Biochemist: This site mixes hydrophobic side chains with arginines, a lysine and an aspartate, so a binder has to cover greasy surface while accommodating charge. It belongs to a carboxymuconolactone decarboxylase-like domain-containing protein from Gammaproteobacteria.

The target sequence is MSTRLSQQSVYRLVPRLAKHLTALGNLAVDSTLDRTIVHLVNLRVSQINHCCFCQHMHSQEARDDGEHQVRLDVLPAWREAPCFSTQERAALAWAEALTLISQQPSISDDTYQNALTAFGEQGLIDLTAIIVQINSWNRISVGFQFSPDISI

The starting binder, a 78-residue minibinder and our first reference, is NELIRELKRAKRRLRNSKRQFRKFLHIMSNALRDDDGDGDDDEEAIKEILEIIKEYVEEFEEQEEEIEELEEEIAESQ

This is the structural model for those sequences.
Amino acid sequence: MSTRLSQQSVYRLVPRLAKHLTALGNLAVDSTLDRTIVHLVNLRVSQINHCCFCQHMHSQEARDDGEHQVRLDVLPAWREAPCFSTQERAALAWAEALTLISQQPSISDDTYQNALTAFGEQGLIDLTAIIVQINSWNRISVGFQFSPDISI
Amino acid sequence: NELIRELKRAKRRLRNSKRQFRKFLHIMSNALRDDDGDGDDDEEAIKEILEIIKEYVEEFEEQEEEIEELEEEIAESQ
């Protein structure tokens, strides 16, 4: 139970915050970035940032689009798992590096180059925009302690 | 063909914009449902939300016009 501003209050008091955060996808409009990769990135970043609200949402969105539960189950260990493509691994590595930027002295040239090779210049920028977007959603959701609607 | 590529890009742009609009509406719908019953704060929020919706509609109209122009240009080039 949270004594902080509710999700409803945050977005009701500043609707433009919601508008601009959803609009960050404008940078991805011309993207060939696969929705499968977007879901994996959204979920993985949410796991790193400990956002329960966003983890619930993005795992469900992935399953609704046909993602396999076994891939979601092992996503935190994607480096060890045999079920992620070279392109998916490049996206996850880039997403983790950008999410943990304050905890690392730099982002390696290999991580950058692998992402550039996998996505090209426009695709890398689109991927980066998605990563910035989910980190921003995570910060709000964690900072205000938004609670997911989970029923068992 | 360059015009066909431009048309596909324009259609993707419109689809993505509509997807973003639906996400925005979902957030706002939830934001307005759980109010404690005092409508004064909601009036100002509703005015701003309506202004944002108008901006989305204007954006959709511009994107649809672009698509129509490209479709006409492709038809004329055949």

Structural biologist: Every structure and binding outcome we discuss is computed, not measured.

Biochemist: Does replacing the binder's Arg12 with Gln, Ile27 with Ala, Asp34 with Phe and Glu48 with Thr sacrifice binding strength?

Structural biologist: Yes, predicted strength falls sharply, with no reliable pose. In the reference, Ile27 nestles against target Tyr11, Ala18 and Trp137, Asp34 hydrogen-bonds to target Gln8, and Glu48 pairs with target Arg16. Alanine probably underfills that hydrophobic patch, but the replacements can't be separated.

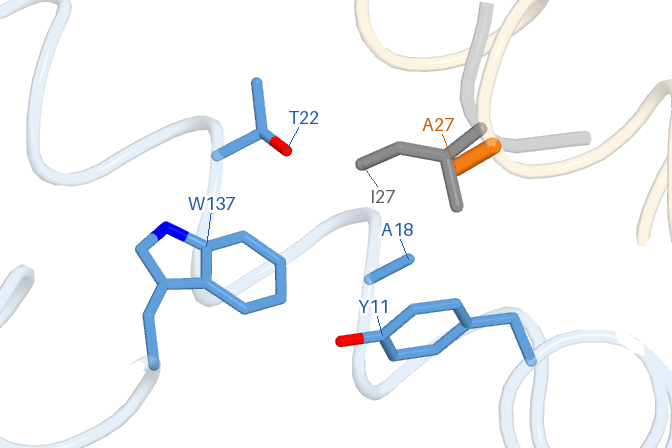
Ile27 to Ala beside target Tyr11, Ala18, Thr22 and Trp137, with the old side chain gray, the new orange and the target blue. In every panel, a dashed line is a polar contact in that particular model; some don't hold up in repeat predictions, and the text doesn't count them.

Biochemist: If we introduced Ile27 to Gln, Asp35 to Lys, Glu51 to Ile and Glu55 to Asp, should we expect improvement?

Structural biologist: No, expect a steep decline, with the binder's placement uncertain. Glutamine brings a polar amide to the hydrophobic patch, and the shorter aspartate may not reach Glu55's salt-bridge partner, target Arg16.

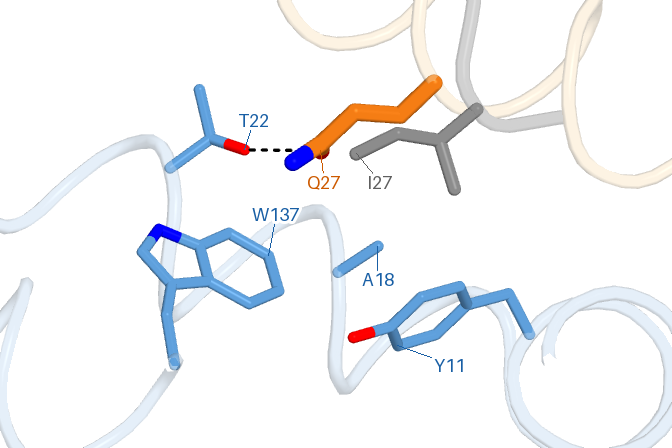
Ile27 to Gln near target Tyr11, Ala18 and Trp137.

Biochemist: Would Ile27 to Tyr, Asp42 to Tyr and Ile52 to Glu be worth keeping?

Structural biologist: No, predicted binding collapses and no convincing complex forms. Tyrosine may crowd position 27, Asp42's charge no longer meets target Arg12, and a carboxylate replaces the hydrocarbon lying against target Pro15, Arg16 and Lys19. Any could contribute.

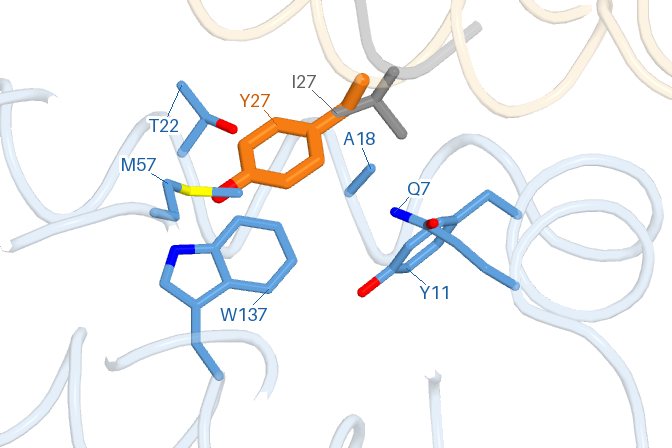
Ile27 to Tyr near target Tyr11, Ala18 and Trp137.

Biochemist: Do Phe24 to Leu, Ile52 to Leu and Tyr56 to His cost binding strength?

Structural biologist: Yes, the model has it weakening. Both leucines retain their predecessors' partners, but His56 lacks tyrosine's hydrogen bond to target Thr22. Binder Met28 and Ala31 also lose touch with target Tyr11 and Gln8, respectively, which new hydrogen bonds near target Asp30 apparently don't offset.

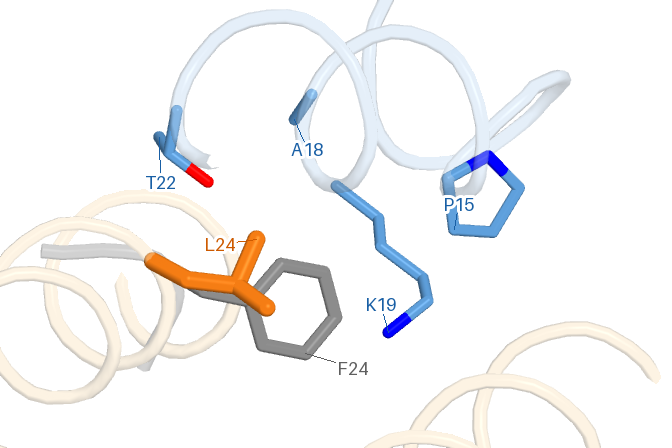
Phe24 to Leu beside target Pro15, Ala18, Lys19 and Thr22.

Biochemist: Should we expect improvement from Arg13 to Lys, Gln20 to Phe and Asp35 to Glu?

Structural biologist: No, expect a decline. Lys13 still meets target Val29, and Phe20 covers target Thr22, Gly25 and Asn26 as glutamine did. Position 35 loses only a glancing touch, so the contacts don't explain this.

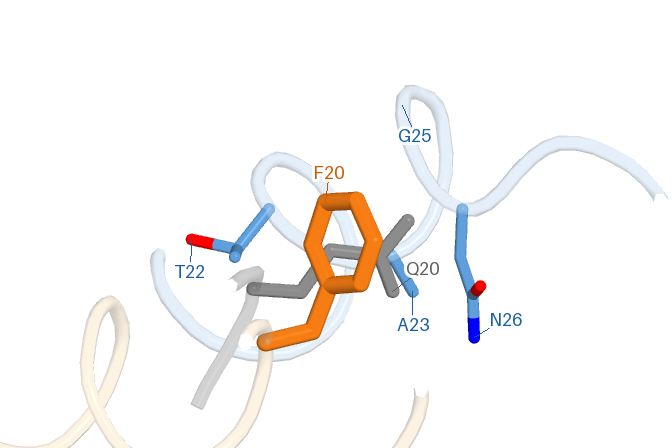
Gln20 to Phe near target Thr22, Gly25 and Asn26.

Biochemist: Would Gln20 to Ser alone be worth keeping?

Structural biologist: Yes, predicted binding improves, and this becomes the reference. On the first helix, glutamine's packing gives way to a serine hydrogen bond with the backbone of target Thr22, while binder Arg12 gains a salt bridge to target Asp30. A small polar side chain may let the helix sit more comfortably.

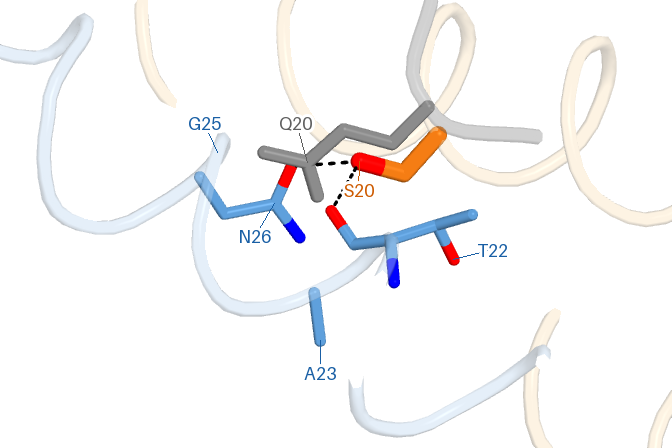
Gln20 to Ser near target Thr22, Gly25 and Asn26.

Biochemist: Does Glu55 to Trp sacrifice strength?

Structural biologist: Yes, heavily: the prediction no longer settles on a pose. This lone replacement on the second helix removes the salt bridge to target Arg16. The lost charge, the indole's bulk or both could be responsible.

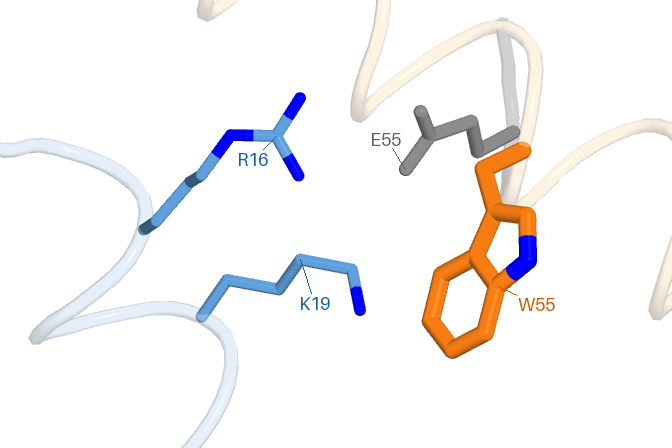
Glu55 to Trp beside target Arg16 and Lys19.

Biochemist: Should Arg9 to Tyr, Ala31 to Met, Asp34 to Tyr and Glu55 to Asp improve the binder?

Structural biologist: No, expect a large decline, without a dependable pose. Ala31 sits against target Gln8, Tyr11 and Arg12, with Asp34 also touching Gln8, so bulkier residues may not fit. The acid facing target Arg16 is shortened again too.

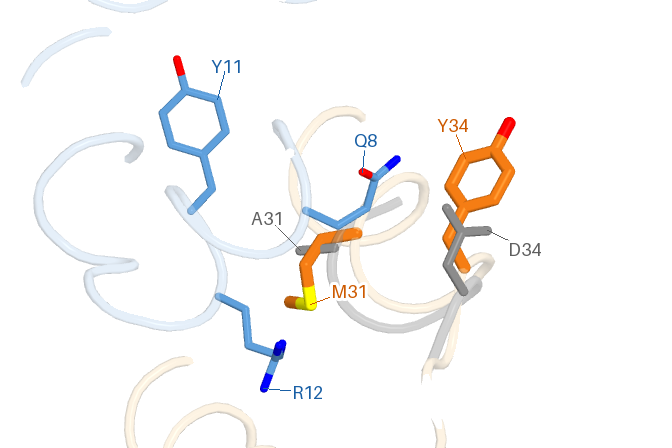
Ala31 to Met and Asp34 to Tyr near target Gln8, Tyr11 and Arg12.

Biochemist: Is a mutant with Arg12 to Leu, Asn16 to His and Glu48 to Pro worth keeping?

Structural biologist: No, predicted binding declines. His16 gains a backbone hydrogen bond to target Val29, but binder positions 12, 42 and 48 lose their salt bridges to target Asp30, Arg12 and Arg16, respectively. Proline may also strain the second helix.

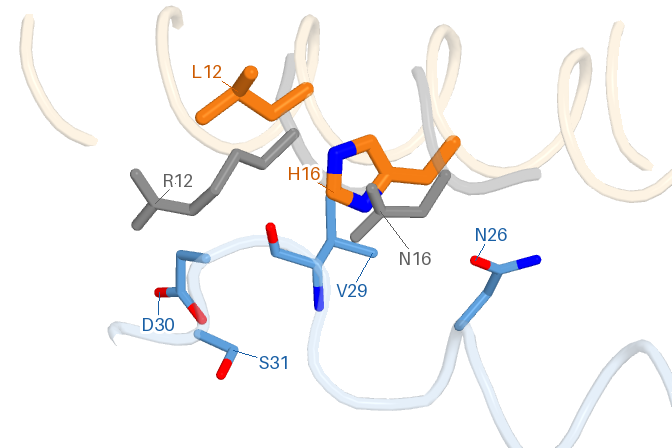
Asn16 to His and Arg12 to Leu near target Asn26, Val29 and Asp30.

Biochemist: Do Phe24 to Trp, Ile27 to Val and Ile49 to Val sacrifice strength?

Structural biologist: Yes, modelled strength drops. Trp24 adds a hydrogen bond to the backbone of target Pro15, which Val49 still touches. But Val27, one carbon smaller, no longer reaches target Trp137, and binder Arg12 releases target Asp30. Those losses plausibly outweigh the gain.

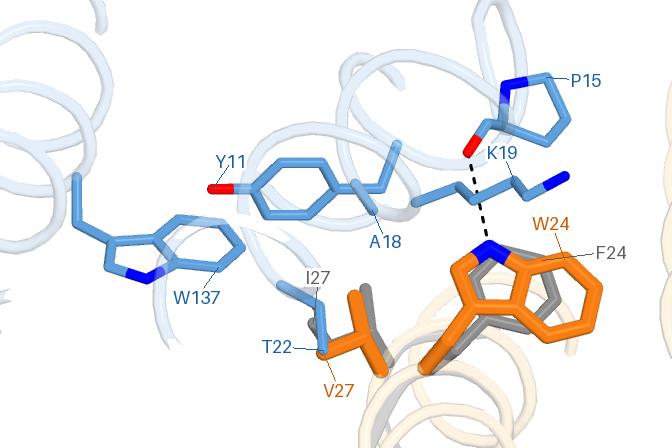
Phe24 to Trp and Ile27 to Val near target Tyr11, Pro15, Ala18 and Trp137.

Biochemist: Should we expect improvement with Phe24 to Asp, Met28 to Tyr and Ala31 to Gln?

Structural biologist: No, expect a severe decline. Each newcomer makes a hydrogen bond, yet position 24 leaves target Ala18 and Lys19, positions 28 and 31 leave target Tyr11, and binder Leu32 leaves target Arg12. Polar contacts seem a poor substitute for that packing.

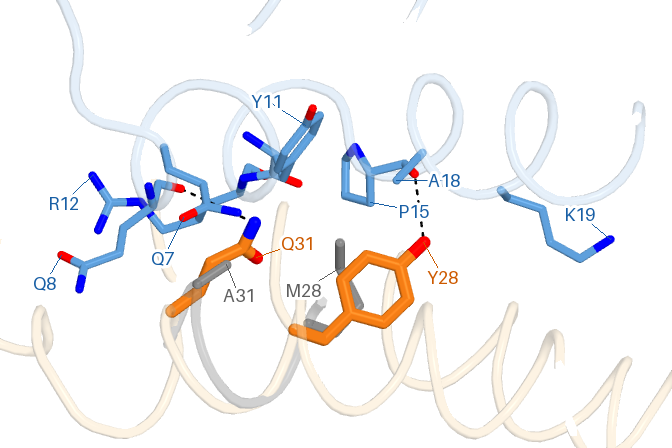
Ala31 to Gln and Met28 to Tyr near target Gln8, Tyr11, Arg12 and Pro15.

Biochemist: Would Arg19 to Glu, Lys23 to Ala and Asp41 to Glu be worth adopting?

Structural biologist: Yes, predicted binding improves, making this the reference. Ala23 touches target Thr22 as lysine did, Glu19 newly grazes target Asn26, and position 41 stays unengaged. Binder Asn16 now hydrogen-bonds to the backbone of target Asn26, though binder Arg12 loses its salt bridge. Less positive charge may suit this largely basic site, but no single replacement earns the credit.

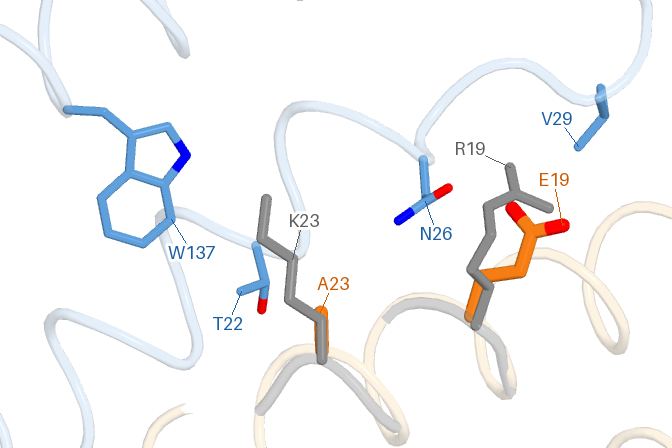
Lys23 to Ala and Arg19 to Glu near target Thr22, Asn26 and Val29.

Biochemist: Do Lys8 to Arg, Arg12 to Gln, Arg33 to Ser and Gly37 to Ala sacrifice strength?

Structural biologist: No, predicted strength improves, and all four enter the reference. Ala37, in the binder's loop, gains contact with target Arg12, and binder Glu19 settles onto target Asn26. Gln12 keeps arginine's contact with target Val29, while positions 8 and 33 make no lasting contact. The added packing may help, and the gain comes despite Glu48 losing its salt bridge to target Arg16.

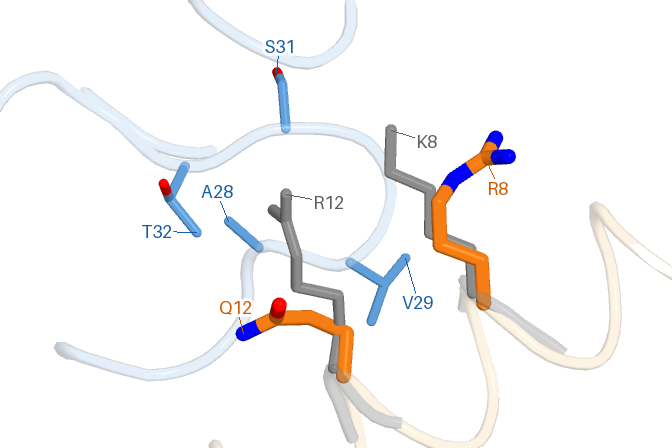
Arg12 to Gln and Lys8 to Arg, with target Ala28, Val29, Ser31 and Thr32.

Biochemist: Should Gln12 to Leu, Arg13 to Leu and Ile52 to Leu improve things?

Structural biologist: No, expect a decline. Leu52 keeps isoleucine's partners, but positions 12 and 13 both leave target Val29, and binder Asn16 and Glu19 lose contacts with target Asn26. New bonds, including binder Glu59 to target Lys19, apparently don't compensate.

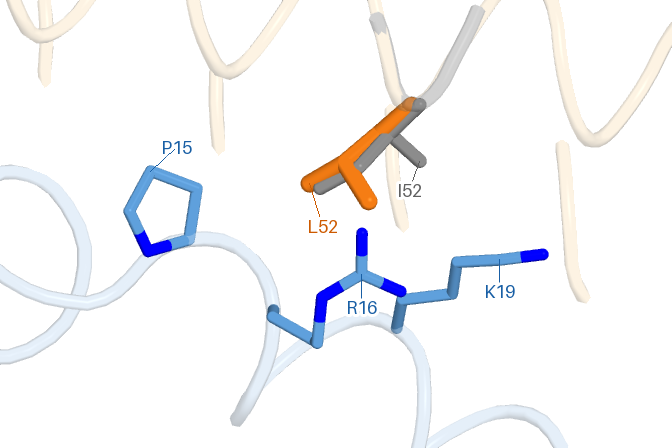
Ile52 to Leu beside target Pro15, Arg16 and Lys19.

Biochemist: Would Arg9 to Trp, Ser20 to Asn and Ile27 to Phe be worth keeping?

Structural biologist: No, predicted binding declines greatly. Trp9 trades a salt bridge with target Asp30 for contact with target Val29. Asn20 hydrogen-bonds to target Asn26, as serine does in this reference. Phe27 retains isoleucine's partners, but binder Phe24 loses target Ala18 and Ala37 loses target Arg12, perhaps because larger side chains shift the binder.

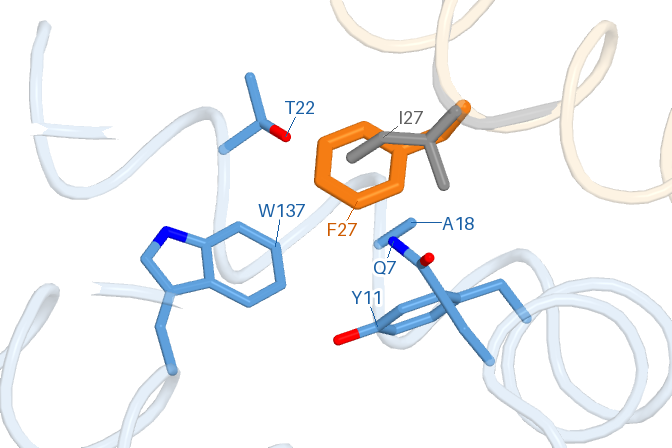
Ile27 to Phe near target Tyr11, Ala18 and Trp137.

Biochemist: Do Arg5 to Glu, Arg9 to Lys, Arg13 to His and Asn30 to Glu sacrifice strength?

Structural biologist: Yes, the predicted loss is large. Arg5 and Arg9 both paired with target Asp30. Now Glu5 puts a negative charge beside it, Lys9 rests on target Val29 instead, and His13 only brushes that valine. Binder Arg8 picks up Asp30, but the lost pairs and repulsion probably dominate.

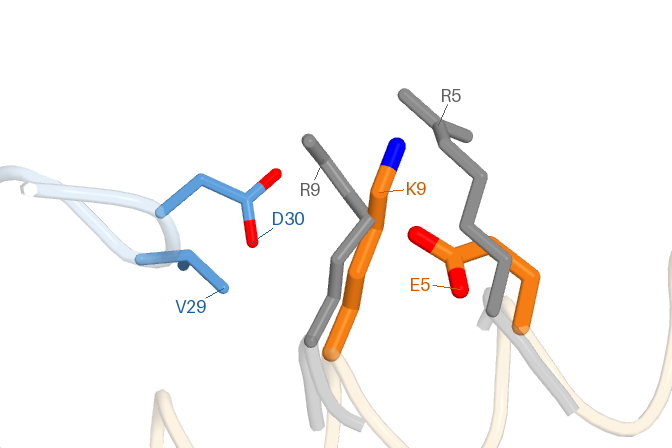
Arg9 to Lys and Arg5 to Glu near target Val29 and Asp30.

Biochemist: Which design is best overall?

Structural biologist: The reference carrying Arg8, Gln12, Glu19, Ser20, Ala23, Ser33, Ala37 and Glu41. It is predicted to bind far better than the start, with a confidently modelled interface.

Its sequence is NELIRELRRAKQRLRNSKESFRAFLHIMSNALSDDDADGDEDEEAIKEILEIIKEYVEEFEEQEEEIEELEEEIAESQ

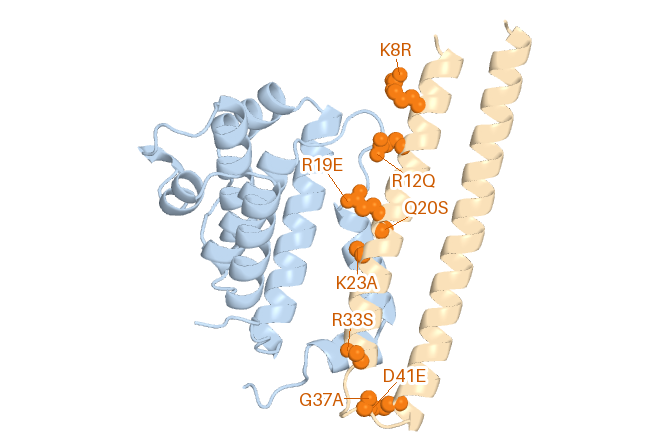
The final complex, with the target pale blue, the binder pale orange and side chains that differ from the start as orange spheres.

Biochemist: So what does this target want?

Structural biologist: The predictions favor a hydrophobic center of binder Phe24, Ile27, Met28, Ile49 and Ile52 over target Tyr11, Pro15, Ala18 and Trp137, with small residues at binder positions 20, 23 and 31. Around it they favor matched charges: binder Glu55 for target Arg16, Asp34 and Asp42 for target Arg12, and Arg5 and Arg9 for target Asp30. Binder Asn16 and Ser20 supply hydrogen bonds around target Asn26.

They disfavor resizing Ile27, making the center polar, putting bulk at 31 or 55, and placing an acid beside target Asp30. Only Gln20 to Ser and Glu55 to Trp appear alone, so the other preferences are inferred from combined replacements.